Reading the interface of a minibinder against YdaF

The starting design is an 81-residue minibinder that rests a loop, a strand and part of a helix against its target, the ribosomal N-acetyltransferase YdaF from Vibrio.

Target sequence: MLTLDTPRLQLRQIDHGDFELFRKLHQDPEIIRLCFDAPPRDDIKKRFEERLPLWQPGSEHWLCMTVLSKSHQTKVGVTGFKVTNRVAEVGYLMLTEYQGMGIATESLQCILDWGISQLELSSFNAVVTRGNQASERVLEKCGFHLKAIEKNAYVIGGKTHDDMIYQRKVR

Starting binder sequence: MRVEVEQLSDADFRVRVYDERDGRLLETLRLFVVPYNSAFGPSLYQVDLIEDGEPVHRYRITNVGDVAADLARAGEVIVSQ

Modelled complex:
Amino acid sequence: MLTLDTPRLQLRQIDHGDFELFRKLHQDPEIIRLCFDAPPRDDIKKRFEERLPLWQPGSEHWLCMTVLSKSHQTKVGVTGFKVTNRVAEVGYLMLTEYQGMGIATESLQCILDWGISQLELSSFNAVVTRGNQASERVLEKCGFHLKAIEKNAYVIGGKTHDDMIYQRKVR
Amino acid sequence: MRVEVEQLSDADFRVRVYDERDGRLLETLRLFVVPYNSAFGPSLYQVDLIEDGEPVHRYRITNVGDVAADLARAGEVIVSQ
Repeated sequence: MLTLDTPRLQLRQIDHGDFELFRKLHQDPEIIRLCFDAPPRDDIKKRFEERLPLWQPGSEHWLCMTVLSKSHQTKVGVTGFKVTNRVAEVGYLMLTEYQGMGIATESLQCILDWGISQLELSSFNAVVTRGNQASERVLEKCGFHLKAIEKNAYVIGGKTHDDMIYQRKVR
Repeated sequence: MRVEVEQLSDADFRVRVYDERDGRLLETLRLFVVPYNSAFGPSLYQVDLIEDGEPVHRYRITNVGDVAADLARAGEVIVSQ
């Protein structure tokens, strides 16, 4: 099982004991307001279960890492990526109590560094809703740059929203 | 608004949006559904709006497991723009 460490965090692959964390991350309005509409519980459970199989190079499912804070001794969020045709699409969600502390940046950088060094990945993408400055700042700190804006690309909360398409390439 | 969704083929849909008060047809949309694996969060559809046989815009919409209902909700939003 993959386990990674940073100065403040431990990352390990999500397991069946993490469902309540995963559910809260997908239902809490303060977390998801600029990300997506709250899915029904059955969809959350389906998405959670799809991430449980042991991840290894060549896996088609998400590498979803539970992020644990060493100092708080608790689970604080998830981070990870999915590889399709050698391009890694990243995603992360942090509990409200642990936002604004650099945890999303630290954990994302950790998994990216691992993917670069151990999997030789060189192309990373992320999609963020326009106006989600906190997520854009995390991506910028992790070496992503804005590649494109896709106007009216996502239907959230009864409106269309623009997608900000970020990319990081490693040479 | 009142919305009717007709499936034309596996991925091809016609969505008619009506004014709820007088029944007047407001818009007819042609939507082509493409499977989409989101970065995180809920399941999604990726949906192409087709005009004159060509894709002219692409949306992501939440997939709650009932494609007709999902496209009806999206159609209402698209027309309200």

In the binder's loop, F40 lies against target F36, G91 and L93, and P42 against target F36 and P39. On the strand, binder R60 pairs its backbone with target A153 and V155 and forms a salt bridge with target D163. Binder V64 meets target P40, while V77, on the binder's helix, meets target V155, G158 and K159.

All structures and binding outcomes here are computational estimates, and none has been measured. Each mutant carries an edit to the running best, which at first is the starting design.

Mutant 1. Should R58->K make the binder bind worse than the running best? Prediction: yes, worse. Binder R58, on the pairing strand, only grazes target N152 and A153. Lysine keeps the positive charge, but the mutant cannot be placed reliably on the target, so contacts offer no explanation. R58 stays.

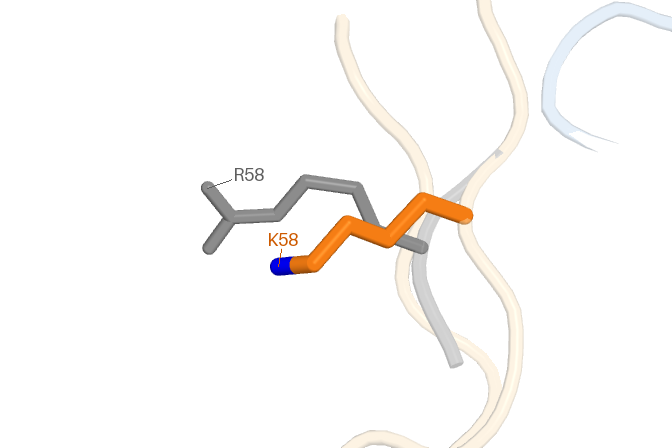
R58->K laid onto the earlier design's pose, with the old side chain gray and the new one orange; target residues, blue in close-ups, are too distant to be drawn here. Here and below, any dashes link polar atoms that lie close in one sampled model; the text goes by what most predictions agree on, which may be fewer bonds.

Mutant 2. Does binding rise after A74->L? Prediction: yes, it rises sharply. Alanine on the binder's helix has no lasting contact with the target, whereas leucine just reaches target V155. Binder V77 also loses target K159. The larger hydrophobic side chain may fill space at the interface's edge, though so light a touch hardly explains so large a gain. L74 is carried forward.

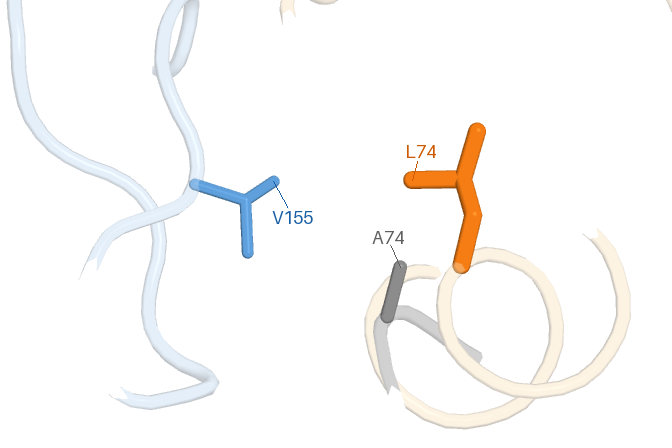
A74->L with target V155.

Mutant 3. With N37->D, would the binder hold the target more firmly? Prediction: yes, more firmly. In the binder's loop, asparagine rests against target K82, while aspartate instead makes a backbone hydrogen bond to target R47. A negative charge plausibly suits this basic neighborhood. D37 joins L74 in the running best.

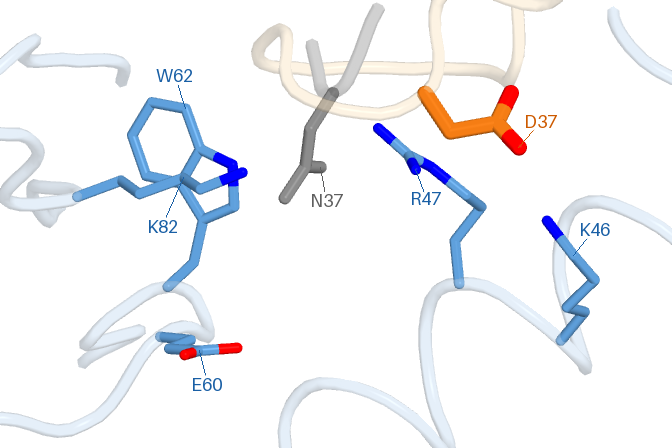
N37->D with target K46, R47, E60, W62 and K82.

Mutant 4. Would S38->P count as an affinity-maturing edit? Prediction: no, it erodes affinity severely. Proline keeps this loop residue's backbone hydrogen bond to target W62, adds others to target R47 and R51, and leans on R47. However, binder D37 trades its backbone bond to R47 for a salt bridge and comes near the like charge of target E50. Binder A39 loses its bond to R47, and binder F40 loses target W62. The rigid ring probably forces the loop into a poorer shape. S38 stays.

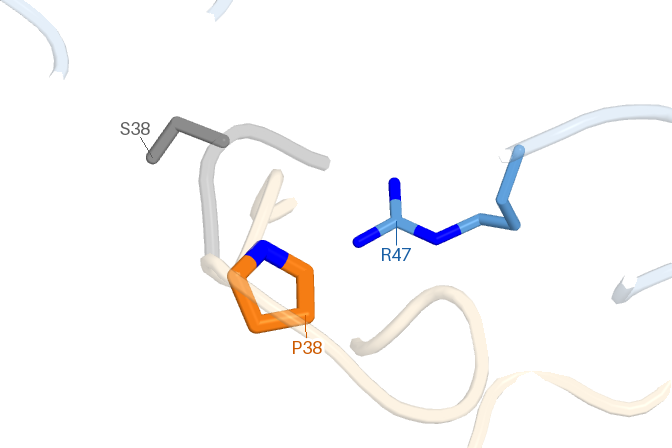
S38->P with target R47, the old binder laid onto the new pose.

Mutant 5. Should the F40->M mutant bind worse than the running best? Prediction: yes, worse. In the running best, binder F40 sits in a pocket formed by target W62, V78, G91, Y92 and L93. Methionine picks up target T79 but lets go of Y92 and L93, suggesting that a flexible chain fills this largely hydrophobic space less well than a flat ring. F40 stays.

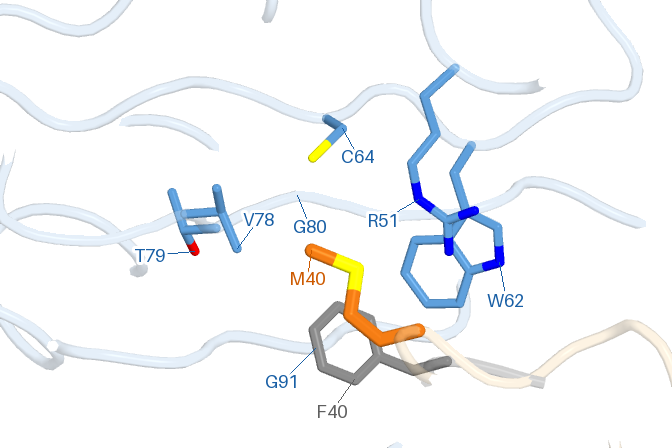
F40->M with target residues including W62, V78, T79 and G91.

Mutant 6. Does binding rise after P42->H? Prediction: no, it falls steeply. Histidine touches target F36 and P39 just as proline does, but the surrounding loop rearranges. Binder D37 and A39 lose their backbone bonds to target R47, and binder F40 shifts from target W62 toward H26 and F36. Proline's value here may lie in shaping the backbone. The edit is dropped.

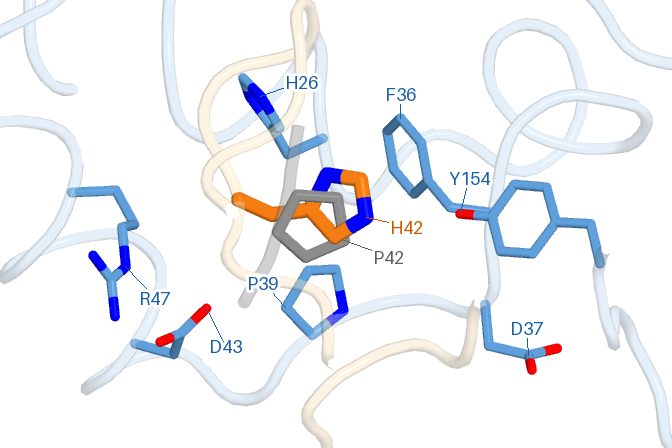
P42->H with target residues including H26, F36, P39 and R47.

Mutant 7. Would L74->I give the binder a firmer hold? Prediction: no, about as firm as before. Isoleucine sits more fully against target V155 than leucine does, and binder T62 gains contacts with target D37 and P39, without a clear benefit. Either branched hydrophobic side chain seems to serve at this helix position. L74 stays.

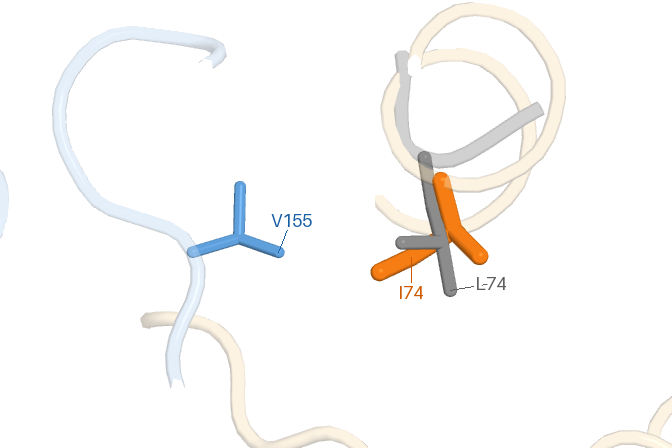
L74->I with target V155.

Mutant 8. Does P42->Q mature affinity? Prediction: no, it erodes affinity greatly. Glutamine keeps proline's contact with target F36 but misses P39. Backbone bonds also vanish between binder D37 and A39 and target R47, and between binder S38 and target W62. A flexible polar residue apparently cannot hold the loop as proline does. P42 stays.

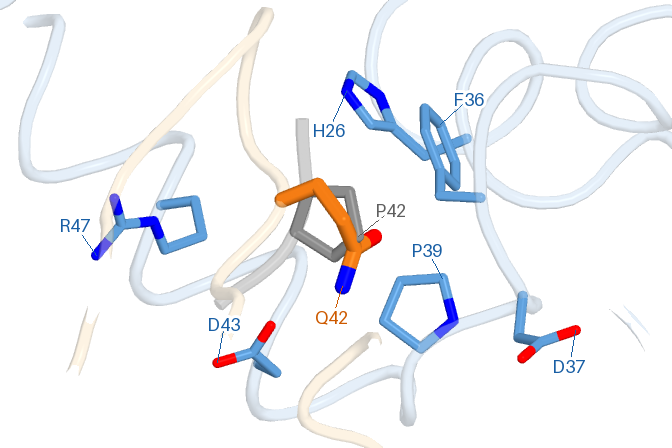
P42->Q with target H26, F36, D37, P39, D43 and R47.

Mutant 9. Should P42->M bind worse than the running best? Prediction: yes, far worse. Methionine retains target F36 and P39 and also reaches H26 and R47, yet the same backbone bonds disappear as with glutamine. Histidine, glutamine and methionine all cost the loop bonds to target R47, which suggests that extra side-chain contact cannot replace proline's constraint. The edit is dropped.

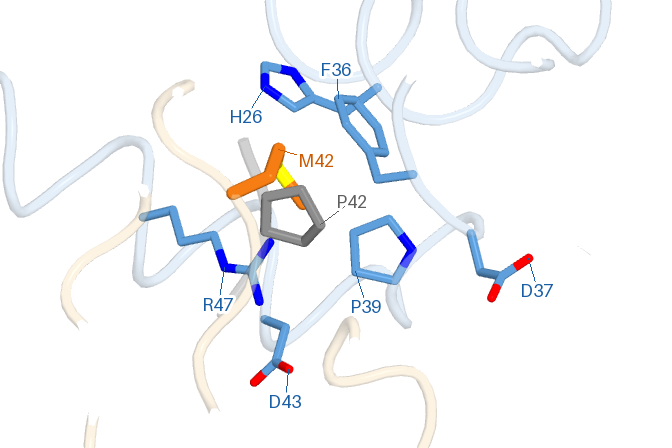
P42->M with target H26, F36, D37, P39, D43 and R47.

Mutant 10. Does binding rise after F40->A? Prediction: no, it falls. Of the pocket that phenylalanine fills, alanine touches only target W62, giving up V78, G91, Y92 and L93. New salt bridges, from binder D37 to target R47 and binder R60 to target E150, seem not to make up for the missing ring. F40 stays.

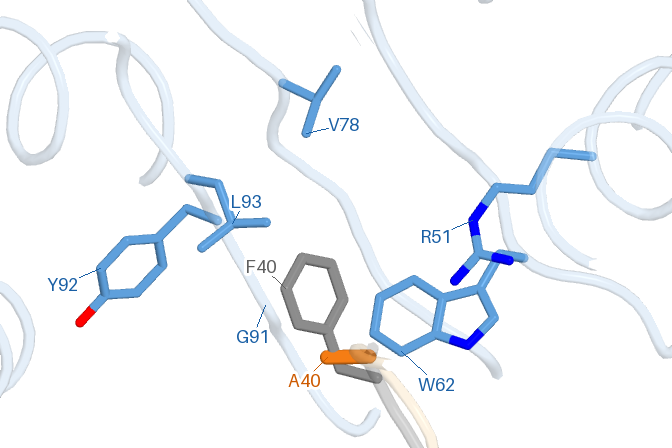
F40->A with target R51, W62, V78, G91, Y92 and L93.

Mutant 11. With V64->D, would the binder grip the target more firmly? Prediction: no, much less firmly. Valine, in the loop after the binder's pairing strand, rests on target P40, while aspartate finds no stable partner. Farther off, binder D37 and A39 lose their backbone bonds to target R47. A carboxylate is probably a poor match for a nonpolar proline ring, especially with the target's acidic D37 nearby. V64 stays.

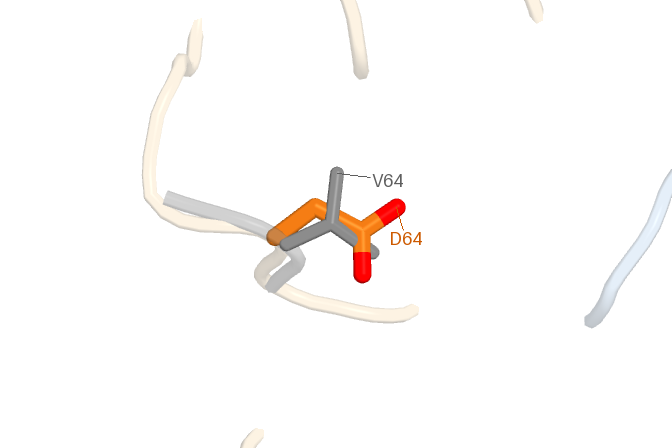
V64->D, the old binder laid onto the new pose, with no target residue near enough to draw.

Mutant 12. Is F40->I an affinity-maturing edit? Prediction: no, it erodes affinity. Isoleucine keeps target G91 and L93 but loses W62, V78 and Y92, although binder D37 gains salt bridges with target R47 and K82. Taken with methionine and alanine, this suggests that the pocket needs the breadth of an aromatic ring as well as hydrophobicity. The edit is dropped.

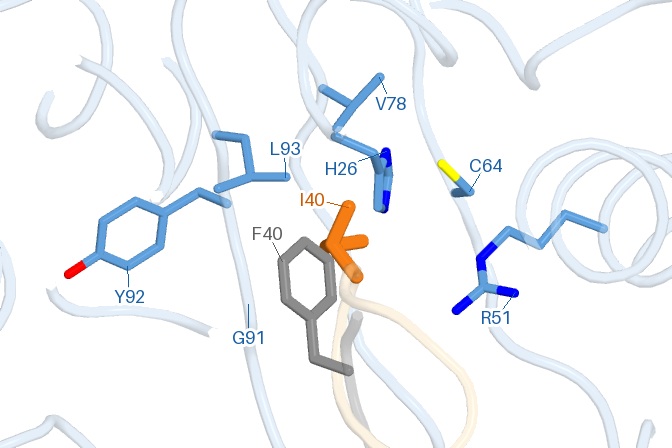
F40->I with target residues including V78, G91, Y92 and L93.

Mutant 13. Should V77->F leave binding worse than in the running best? Prediction: yes, far worse. Valine on the binder's helix lies against target G158, whereas phenylalanine meets target T160 instead. Glycine allows a close approach, so the ring may be too bulky for the spot valine occupies. V77 stays.

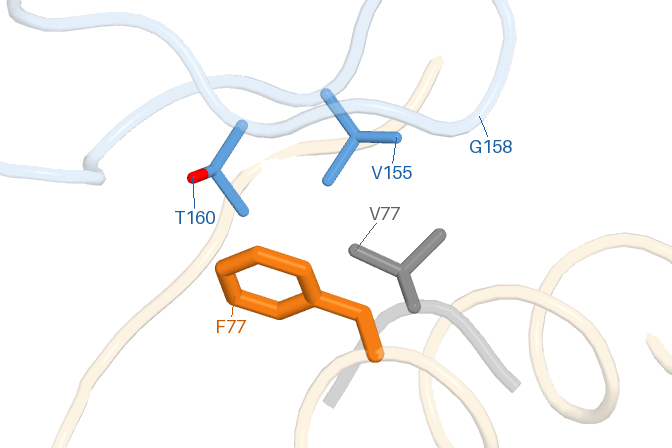
V77->F with target V155, G158 and T160.

Mutant 14. Does binding rise after S38->T? Prediction: no, it stays about flat. Threonine makes the same backbone hydrogen bond to target W62 as serine, and no other contacts change. Unlike proline, both keep a backbone NH, and both seem compatible with the loop's shape. S38 stays.

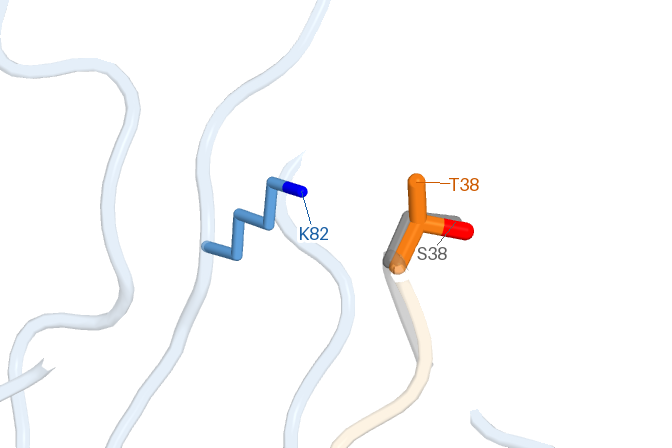
S38->T with target K82.

Mutant 15. Would V64->F make the binder hold on more firmly? Prediction: yes, more firmly. Phenylalanine keeps valine's contact with target P40 and extends to target D37. Aromatic rings often sit well against proline, and the order of aspartate, valine and phenylalanine suggests that this target loop rewards broader nonpolar cover. F64 is carried forward.

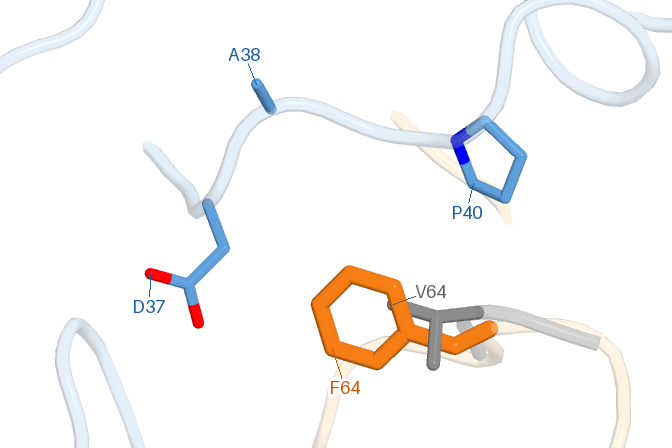
V64->F with target D37, A38 and P40.

The best design overall is N37->D + V64->F + A74->L. It is predicted to bind far better than the start, and its interface is modelled with confidence.

Final binder sequence: MRVEVEQLSDADFRVRVYDERDGRLLETLRLFVVPYDSAFGPSLYQVDLIEDGEPVHRYRITNFGDVAADLARLGEVIVSQ

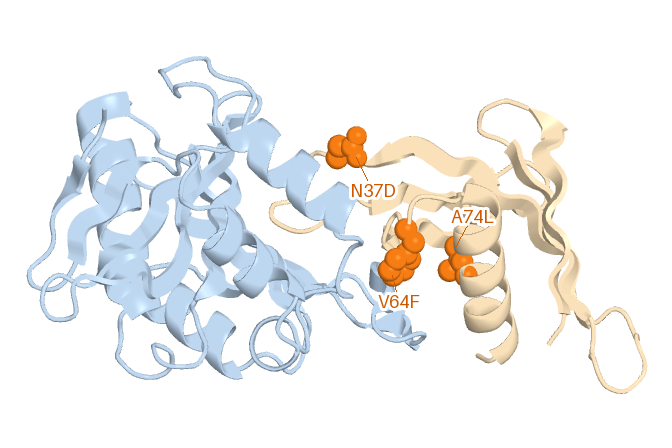
The whole final complex, with the target pale blue, the binder pale orange and the side chains from N37->D + V64->F + A74->L as orange spheres.

What does this target want from a binder? The predictions favor a well-shaped binder loop whose backbone bonds to target R47 and W62. Within it, they favor phenylalanine at 40 for the pocket, proline at 42 against target F36 and P39, serine or threonine at 38, and aspartate at 37, which forms a salt bridge with target K46 in the final model. Beyond that loop, they favor phenylalanine at binder 64, leucine or isoleucine at 74, and a compact valine at 77. Binder R60 keeps its strand pairing and salt bridge in the final model, though no mutant tests it.

The predictions weigh most heavily against replacing binder P42 or introducing proline at 38, aspartate at 64 or a bulky ring at 77. They also disfavor nonaromatic replacements for binder F40 and, for reasons the contacts leave open, lysine at 58.